# Designing a nanobody against a Leptospira TetR-family regulator

The target was a TetR-family transcriptional regulator from Leptospira, or possibly one domain of it.

Target sequence: MKTKKGEKDKLRVAILDSAIRYFKENGSGASGISGIMNHAGLTTGALYSHFSSKDELFGETICRELEKLEFQLSQTFKKEKKNALKVMIETYFEEERLVEVGDGCVYTALGSDMHRSQASYRARYEKYTEKVFQLFADCIQLQFPKESAEACYEKAMVLYSGMVGAMTMARTTKNLKVAHAILAAEKKHLIQSFVAKEK

Starting nanobody, numbered sequentially like the target: QVQLQESGGGLVQAGGSLRLSCAASGRTLSDYPMGWYRQAPGKERELVATIFRVGVTNYADSVRGRFTIARDNAKNTVYLQMNSLNPEDTAVYYCNASKFRLSEGTLYGYWGQGTQVTVSS

A model of the two together, with the target as the first chain:
């Protein structure tokens, strides 16, 4: 028999996992509590047993999404080692990431909404972003052991910002041929610029 | 402030083993990439081994298969197990931890004082 705490924790997670897709598709400003909860198949009363406000729901939803991103990138690094950077770039630019907004990059979909969060949540977002940059920097460092740690980190920030920027631009148009051209150009450049060539 | 203290150096005969330790104080370094470097007289400091936060490791070609870097997060310590030592491994060995601090916009890097390893033939 599940404990009352165990059932409450599972419901909280289910709310967060449903809310992230809804927020990515609609933004936080246009999302109403009833819309979010209807999407999750739950009542507004269920929401308030776990969260005090939409702002708390949003902040906790983003933190969970960033934690999942960091974990997935960590697992890719462990598995792929020297090939991890190429895999991470290729995965970011997969077709599904462009067309399935609810499953896409949280920074691309919600970056401006994240900016409007309370300072305590923005500080938490920053810590996850730091970990994401550090993972990319570690991947670069593994390929280029003689590079300084500072240079690797600066390259990671450029690389990740480039991926987000290209996806943001690609999503401004309804013309999929244009969107794909933007993404293909950036993907090619980032691989050529940051991934060690095999000999 | 974070401080790194190397220990375990010394004199050893060729073919022998040593285990270096790098104990950190002032904060937990479990989320830092860490590495061992060495500098022989008249040579530039060179990377020996790296361990990243997630446990991925890398080694210089000259030590691959002989040296093992390991991390014990509970003790806030990084180790370098050095086996099959030869005279060319003679150097001062330094521990490093470096992490970019996004809120400050700068890299925080820490170096130990170094520990001498001398391998006699």
């Amino acid at each position: 028999m599940k404990t009352k705490k165990g059932e409450k924790d599972k419901l909280r997670v289910a709310i967060l996992d449903s809310a992230i897709r809804y927020f990515k598709e609609n933004g936080s400003g246009a999302s109403g509590i009833s819309g979010i909860m209807n999407h999750a198949g739950l009542t507004t009363g269920a929401l308030y047993s776990h969260f005090s406000s939409k702002d708390e729901l949003f902040g906790e939803t983003i933190c969970r999404e960033l934690e999942k991103l960091e974990f997935q990138l960590s697992q890719t690094f462990k598995k792929e080692k020297k090939n991890a950077l190429k895999v991470m770039i290729e995965t970011y630019f997969e077709e599904e990431r462009l067309v399935e907004v609810g499953d896409g990059c949280v920074y691309t979909a919600l970056g401006s909404d994240m900016h409007r969060s309370q300072a305590s949540y923005r500080a938490r977002y920053e810590k996850y972003t730091e970990k994401v940059f550090q993972l990319f920097a570690d991947c670069i460092q593994l390929q280029f052991p003689k590079e300084s740690a500072e240079a690797c980190y600066e390259k990671a920030m450029v690389l990740y910002s480039g991926m987000v920027g290209a996806m943001t631009m690609a999503r401004t148009t309804k013309n999929l041929k244009v969107a794909h051209a933007i993404l293909a150009a950036e993907k090619k450049h980032l691989i050529q610029s940051f991934v060690a060539k095999e000999k | 402030q974070v401080q790194l203290q190397e220990s375990g150096g010394g004199l050893v005969q060729a073919g022998g083993s040593l285990r270096l330790s790098c104990a950190a104080s002032g904060r937990t370094l479990s989320d830092y990439p860490m590495g061992w470097y060495r500098q022989a007289p008249g040579k530039e400091r060179e990377l020996v081994a790296t361990i990243f936060r997630v446990g991925v490791t890398n080694y210089a070609d000259s030590v691959r298969g002989r040296f093992t870097i390991a991390r014990d997060n509970a003790k806030n310590t990084v180790y370098l197990q050095m086996n099959s030592l030869n005279p060319e491994d003679t150097a001062v060995y330094y521990c490093n931890a470096s992490k970019f601090r996004l809120s400050e916009g700068t890299l925080y890097g820490y170096w130990g004082q170094g520990t001498q390893v001398t391998v006699s033939s």

All structures here were modelled rather than measured, so read every effect on binding as a prediction.

Round 1. Once F100Y was introduced, the nanobody became a tighter binder in the prediction. Its Phe100, in CDR3, had rested against target Tyr153 and Met157. Tyrosine, which adds a hydroxyl to the ring, kept only Tyr153, and binder Pro33 eased away from target Gln134. These contacts did not explain the gain. The variant replaced the starting design as the incumbent, the best design so far.

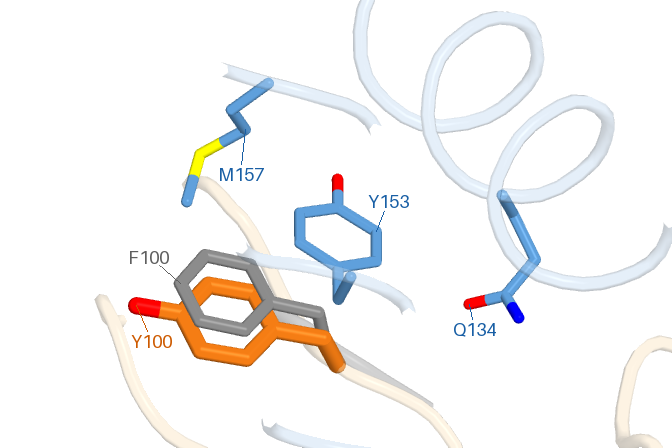
F100Y beside Gln134, Tyr153 and Met157, with the old side chain in gray, the new one in orange and target residues in blue. Here and below, any dashes link polar atoms that lie close in one sampled model; a bond that most other predictions lack is treated as absent in the text.

Round 2. The V54L variant's predicted affinity for the target decreased sharply. Binder Val54, in CDR2, had nestled against target Ser74, Phe77 and Lys78, and leucine lost Phe77. Nearby, binder Arg53 gained target Leu135, while binder Val56 left target Lys81. Both side chains are hydrophobic, so shape was the likely problem: leucine is longer and branches farther from the backbone. Val54 stayed.

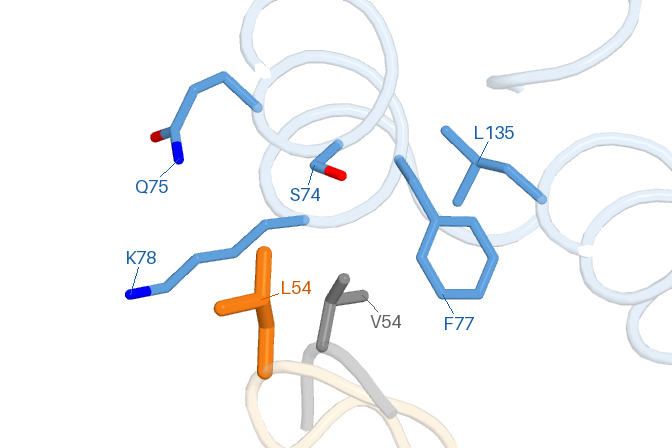
V54L with target Ser74, Gln75, Phe77, Lys78 and Leu135.

Round 3. The R53I+K99G variant was predicted to bind less strongly than the incumbent. Binder Arg53, in CDR2, had formed a salt bridge with target Glu70 and a hydrogen bond to Ser74. Isoleucine could make neither and leaned on target Gln134 instead, as did binder Pro33. In CDR3, Lys99 had only grazed target Glu130 and Gln134, and glycine just grazed the latter. Arginine's lost polar contacts seemed the likelier cause, though the changes were not separated. Neither was kept.

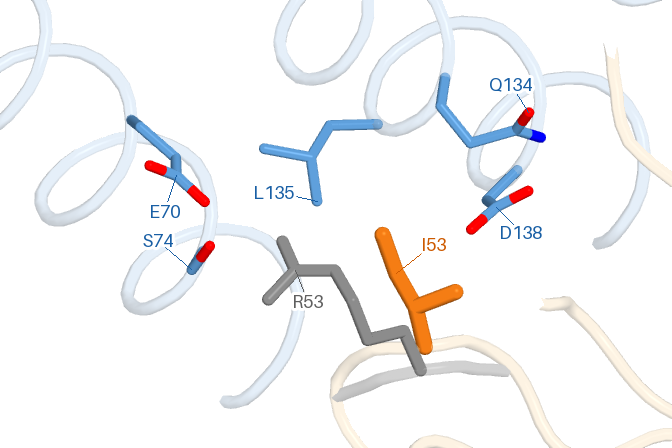
R53I with target Glu70, Ser74, Gln134, Leu135 and Asp138.

Round 4. In terms of predicted binding, V54Y+Y100M was a long step backward from the incumbent. Binder Val54 had touched target Ser74, Phe77 and Lys78, and binder Tyr100 had touched Tyr153. The variant could not be placed reliably on the target, leaving no new contacts to read. Tyrosine may have crowded a site that had already taken leucine poorly, and methionine lacked a ring to lay against Tyr153. Both were dropped.

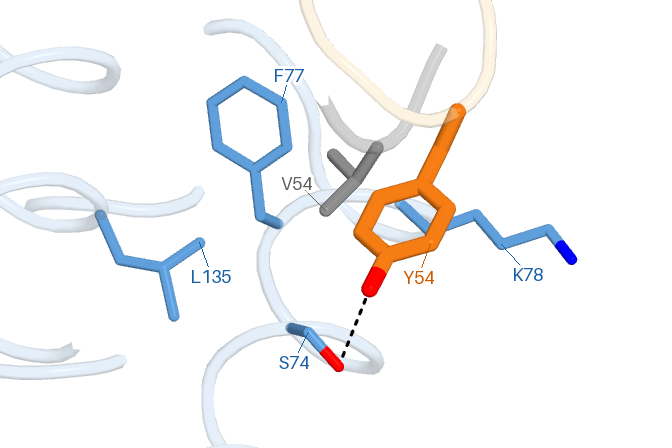
V54Y with target Ser74, Phe77, Lys78 and Leu135.

Round 5. The P33D+R101A variant, set against the incumbent, was a far weaker binder by prediction. Binder Pro33, in CDR1, had only brushed target Gln134 and Asp138, as binder Arg101, in CDR3, had brushed Glu130. No trustworthy pose emerged for the variant. Adding a negative charge and removing a positive one near acidic target residues was a plausible explanation, but the blame could not be divided. The incumbent stood.

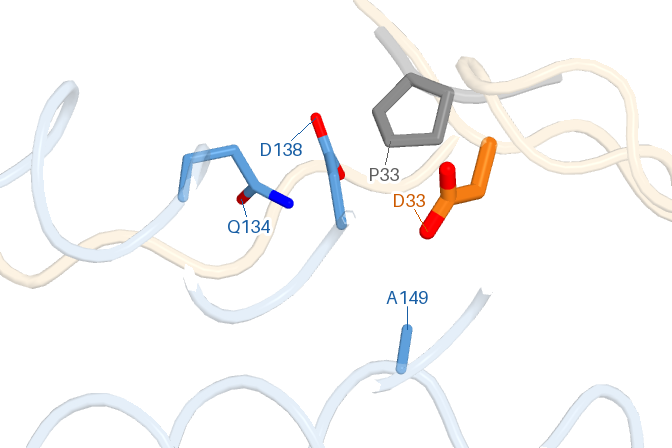
P33D with target Gln134, Asp138 and Ala149.

Round 6. With P33L+S98E+S103R in place, the binder appeared to underperform the incumbent in the model. Its Leu33 reached target Gln141, and Glu98, in CDR3, remained marginal to target Ala149, as serine had been. Farther along CDR3, Ser103's backbone hydrogen bond to target Glu126 gave way to an arginine that merely skimmed Glu126 and Glu130. Binder Tyr100 and Leu102 gained packing while Val54 and Val56 lost some, so no single culprit stood out. The set was discarded.

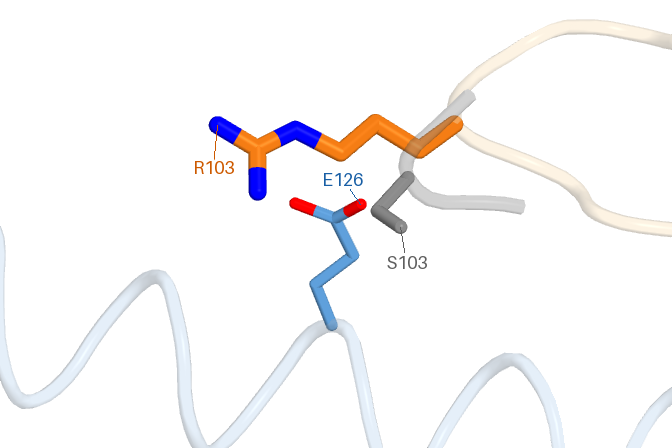
S103R with target Glu126.

Round 7. Once S103R+G109N was introduced, the nanobody was predicted to bind more tightly. This time binder Arg103 lay against target Glu126 and formed a salt bridge with it, replacing serine's backbone hydrogen bond. Binder Arg101 also formed a salt bridge with target Glu130, although Val56 lost target Lys81. Position 109, in CDR3, had no lasting target contact before or after. Charge pairing probably helped, but round 6 showed that Arg103 did not guarantee it. Both changes joined the incumbent.

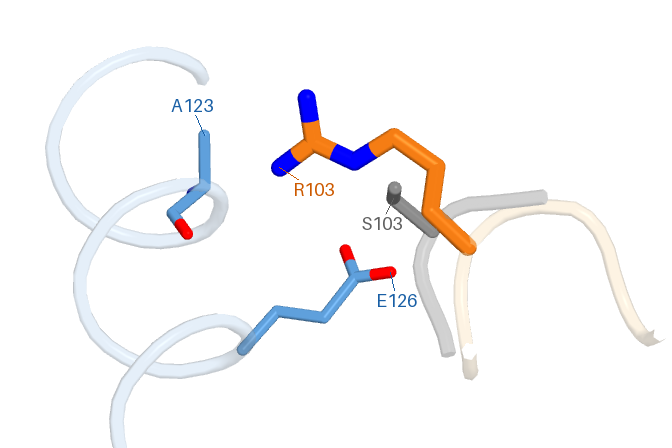
S103R with target Ala123 and Glu126.

Round 8. The Y100T variant's computed affinity decreased steeply. In the new incumbent, binder Tyr100 spanned target Glu150 and Tyr153, whereas threonine reached only Tyr153. Binder Leu102 and Leu107 picked up Tyr153 and Glu150 respectively, without making up the loss. Since threonine also carries a hydroxyl, this lone change suggested that the broad aromatic ring was what mattered. Tyr100 was retained.

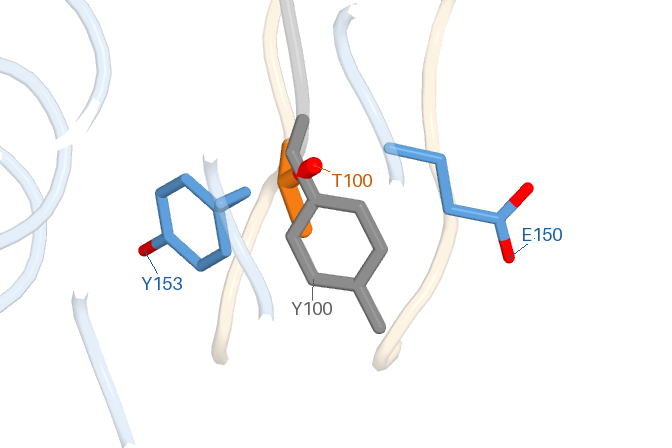
Y100T with target Glu150 and Tyr153.

Round 9. The L29I variant was predicted to bind about as strongly as the incumbent. Neither leucine nor isoleucine at this CDR1 position kept up any contact with the target. Exchanging similar hydrophobic side chains away from the interface would be expected to do little, and the change was not adopted in this round.

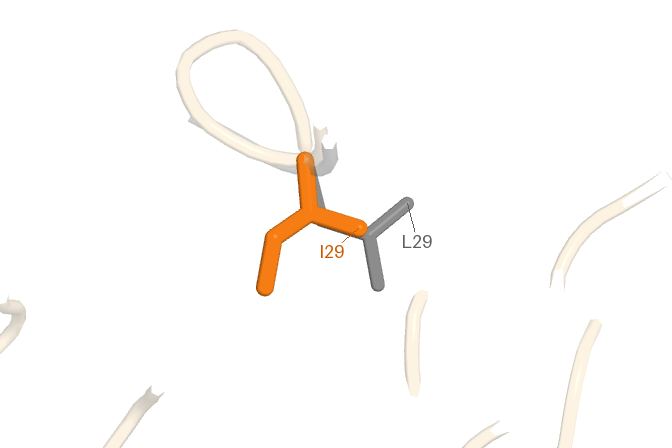
L29I, with no target residue close enough to be drawn.

Round 10. In terms of predicted binding, L29I+P33N+N58G was an improvement over the incumbent. Binder Asn33 made a hydrogen bond to target Asp138, which proline had only brushed. An amide can donate to a carboxylate, unlike the aspartate or leucine side chains tried there earlier. In CDR2, Gly58 gave up most of asparagine's contact with target Leu142, and Ile29 remained off the interface. Elsewhere, binder Val54 gained target Leu135, Val56 gained Lys78, and Tyr100's backbone hydrogen-bonded to Gln134. L29I alone had been neutral, which pointed to the other changes without distinguishing them. All three were carried forward.

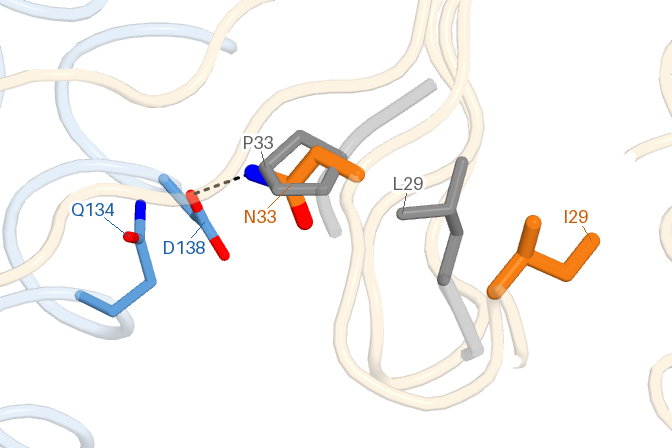
P33N and L29I with target Gln134 and Asp138.

Round 11. The G58Y+Y100F variant, set against the incumbent, was a roughly equivalent binder by prediction. Binder Tyr58 covered target Leu142 and Pro145, where glycine had hardly touched Leu142. Binder Phe100 preserved both the packing on target Tyr153 and the backbone hydrogen bond to Gln134. Either ring thus seemed workable at position 100, although a gain at 58 could have masked the loss of tyrosine's round 1 advantage. The incumbent was unchanged.

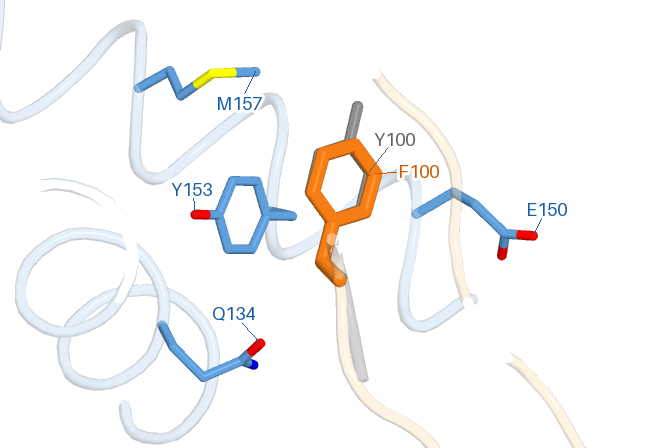
Y100F with target Gln134, Glu150, Tyr153 and Met157.

Round 12. With V56F+Y100S+L102I in place, the binder appeared to fall far short of the incumbent in the model. Its Val56, in CDR2, had lain against target Phe77 and Lys78, and Tyr100 against Tyr153. Its Leu102, in CDR3, had packed against target Glu130 and Phe133, with a backbone hydrogen bond to Glu130. The variant had no dependable pose. Losing the ring at 100 echoed round 8, but extra bulk at 56 or altered branching at 102 could also have hurt. None was kept.

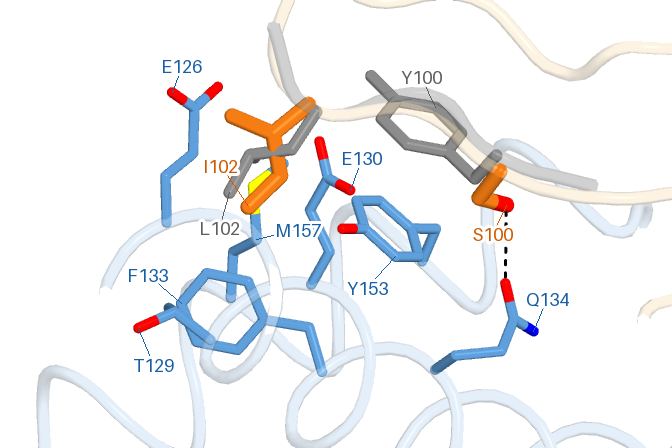
L102I and Y100S with target Glu126, Thr129, Glu130, Phe133, Gln134, Tyr153 and Met157.

Round 13. Once N33H+R101Q was introduced, the nanobody became a much weaker binder in the prediction. Binder His33 rested on target Gln141, as leucine had, and gave up asparagine's hydrogen bond to Asp138. Neutral Gln101 only skimmed target Lys127 and Glu130, where arginine had held a salt bridge to Glu130. Both replacements were polar, yet neither reproduced the original pairing, which probably explained the loss. Both were rejected.

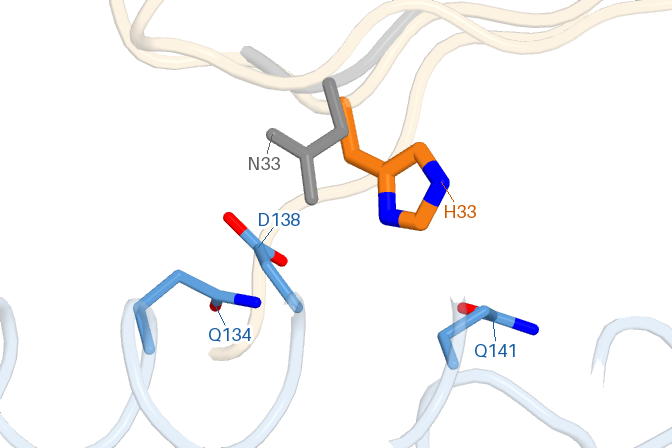
N33H with target Gln134, Asp138 and Gln141.

Round 14. The F52G+V54G+L102G variant's predicted affinity fell heavily. Binder Phe52, in CDR2, had sat among target Phe77, Asp138, Gln141 and Leu142. Val54 had met target Phe77, Lys78 and Leu135, and Leu102 had met Glu130 and Phe133. The variant could not be positioned with confidence. Glycines strip away hydrophobic surface and loosen loops, and here they likely undermined CDR2 and CDR3 together. The incumbent remained.

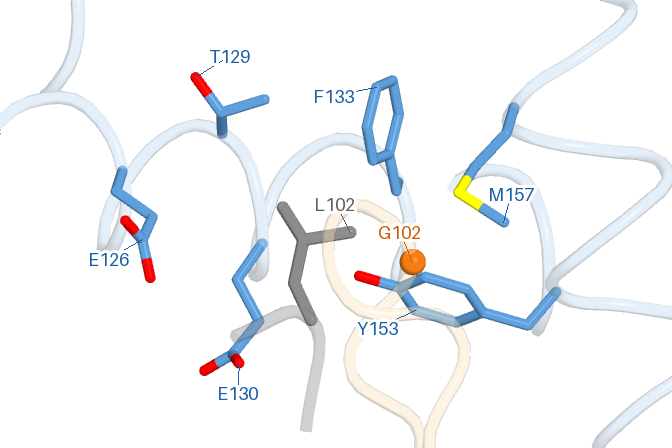
L102G with target Glu126, Thr129, Glu130, Phe133, Tyr153 and Met157, the variant laid onto the earlier design's pose.

Round 15. The T57F+G58K+R101I variant was predicted to bind far less strongly than the incumbent. In CDR2, Phe57 stayed as marginal to target Leu142 as threonine had been, while Lys58 packed against Leu142 where glycine had just brushed it. Binder Ile101 forfeited the salt bridge to target Glu130. Framework Arg64 moved away from the like-charged target Lys82, to no evident benefit. The missing salt bridge was a suspect, though it was not isolated here. All three changes were dropped.

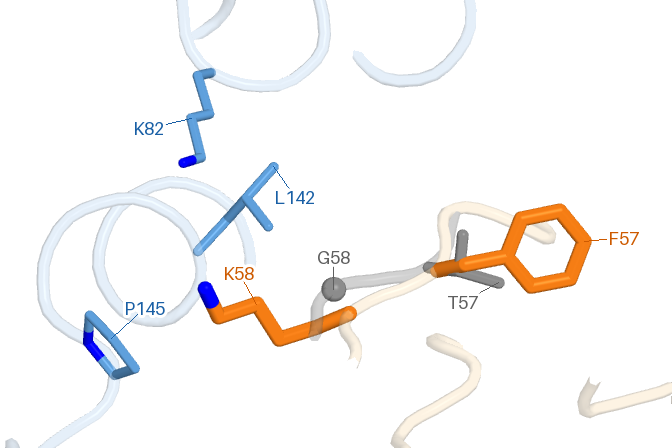
G58K and T57F with target Lys82, Leu142 and Pro145.

Round 16. In terms of predicted binding, F52L was a large step backward from the incumbent. Leucine retained target Phe77 and Asp138 but lost Gln141 and Leu142, which the binder's phenylalanine had also covered. Binder Arg64 again left target Lys82 without rescuing the design. This lone change suggested that hydrophobicity was not enough, and that the site needed the ring's breadth. Phe52 stayed.

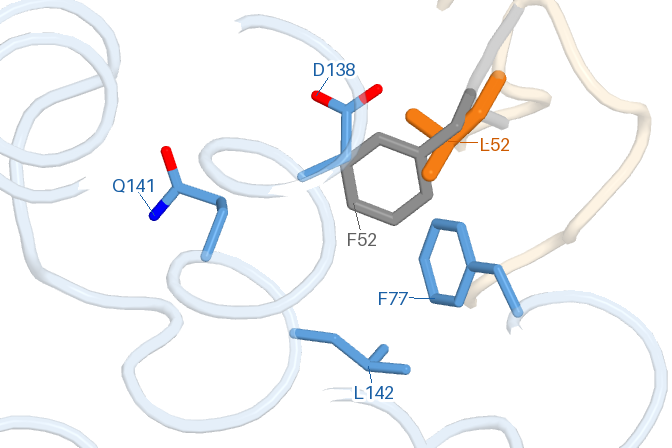
F52L with target Phe77, Asp138, Gln141 and Leu142.

Round 17. The L102G+L107K variant, set against the incumbent, was a much weaker binder by prediction. Binder Leu102 had engaged target Glu130 and Phe133, and Leu107, also in CDR3, had rested on Ala149 and Glu150. Neither replacement held a stable contact, and binder Val54 lost target Leu135. Lysine formed no salt bridge with Glu150, a reminder that opposite charges also need suitable geometry. The leucines probably anchored the loop, and both were retained.

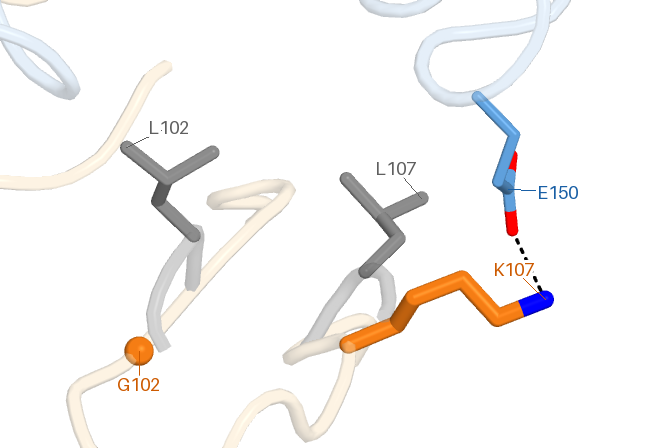
L102G and L107K with target Glu150, the old binder laid onto the new pose.

Round 18. With R101G in place, the binder appeared to underperform the incumbent in the model. Its salt bridge to target Glu130 dwindled to a glancing contact. Binder Leu102 gained target Thr129, but binder Glu104 came close to the like-charged Glu130. Tested alone, this change supported a role for arginine's charge. The loss was milder than in rounds 13 and 15, so the accompanying changes, or the particular replacements at 101, probably added to those setbacks. Arg101 was kept.

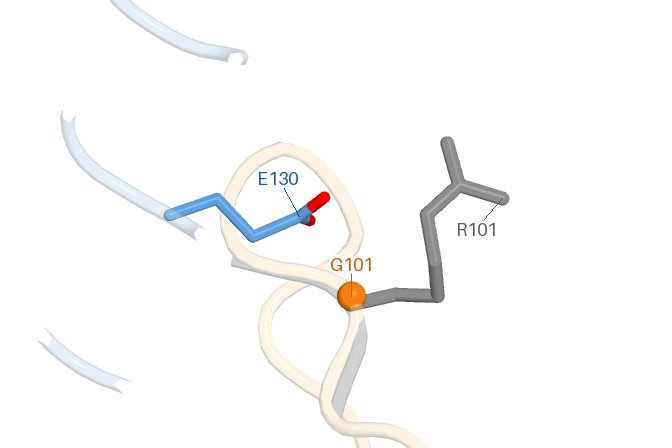
R101G with target Glu130.

The best design overall came from round 10 and carried L29I+P33N+N58G+F100Y+S103R+G109N. It was predicted to bind far better than the starting nanobody, with a confidently modelled interface.

Final sequence: QVQLQESGGGLVQAGGSLRLSCAASGRTISDYNMGWYRQAPGKERELVATIFRVGVTGYADSVRGRFTIARDNAKNTVYLQMNSLNPEDTAVYYCNASKYRLREGTLYNYWGQGTQVTVSS

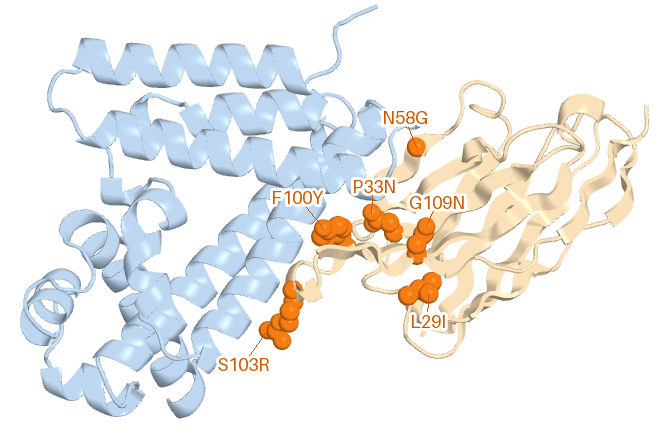
The whole final complex, with the target in pale blue, the binder in pale orange and side chains that differ from the start as orange spheres.

The predictions favored closely fitted hydrophobic side chains on this largely helical target surface. In CDR2, that meant phenylalanine at 52 across target Phe77, Asp138, Gln141 and Leu142, and compact valine at 54 against Phe77, Lys78 and Leu135, with Val56 alongside. In CDR3, it meant an aromatic ring at 100, preferably tyrosine, against target Tyr153. Leucines at 102, on target Phe133, and at 107, on Ala149 and Glu150, also looked important, though neither was changed alone.

They also favored partners for the target's acidic residues: binder Arg53 for Glu70, Arg101 for Glu130, Arg103 for Glu126, and a small hydrogen-bond donor, Asn33, for Asp138. Of these, only Arg101 was tested in isolation.

The predictions argued against enlarging position 54, giving up the rings at 52 or 100, putting glycine in place of packed side chains, and removing the paired arginines. Acidic or bulky residues at 33 appeared only in designs that lost ground, though always with other changes. Added contact near target Leu142 from position 58 brought no demonstrable gain, so the favored binder preserved its fitted side chains and charge pairs ahead of simply touching more of the target.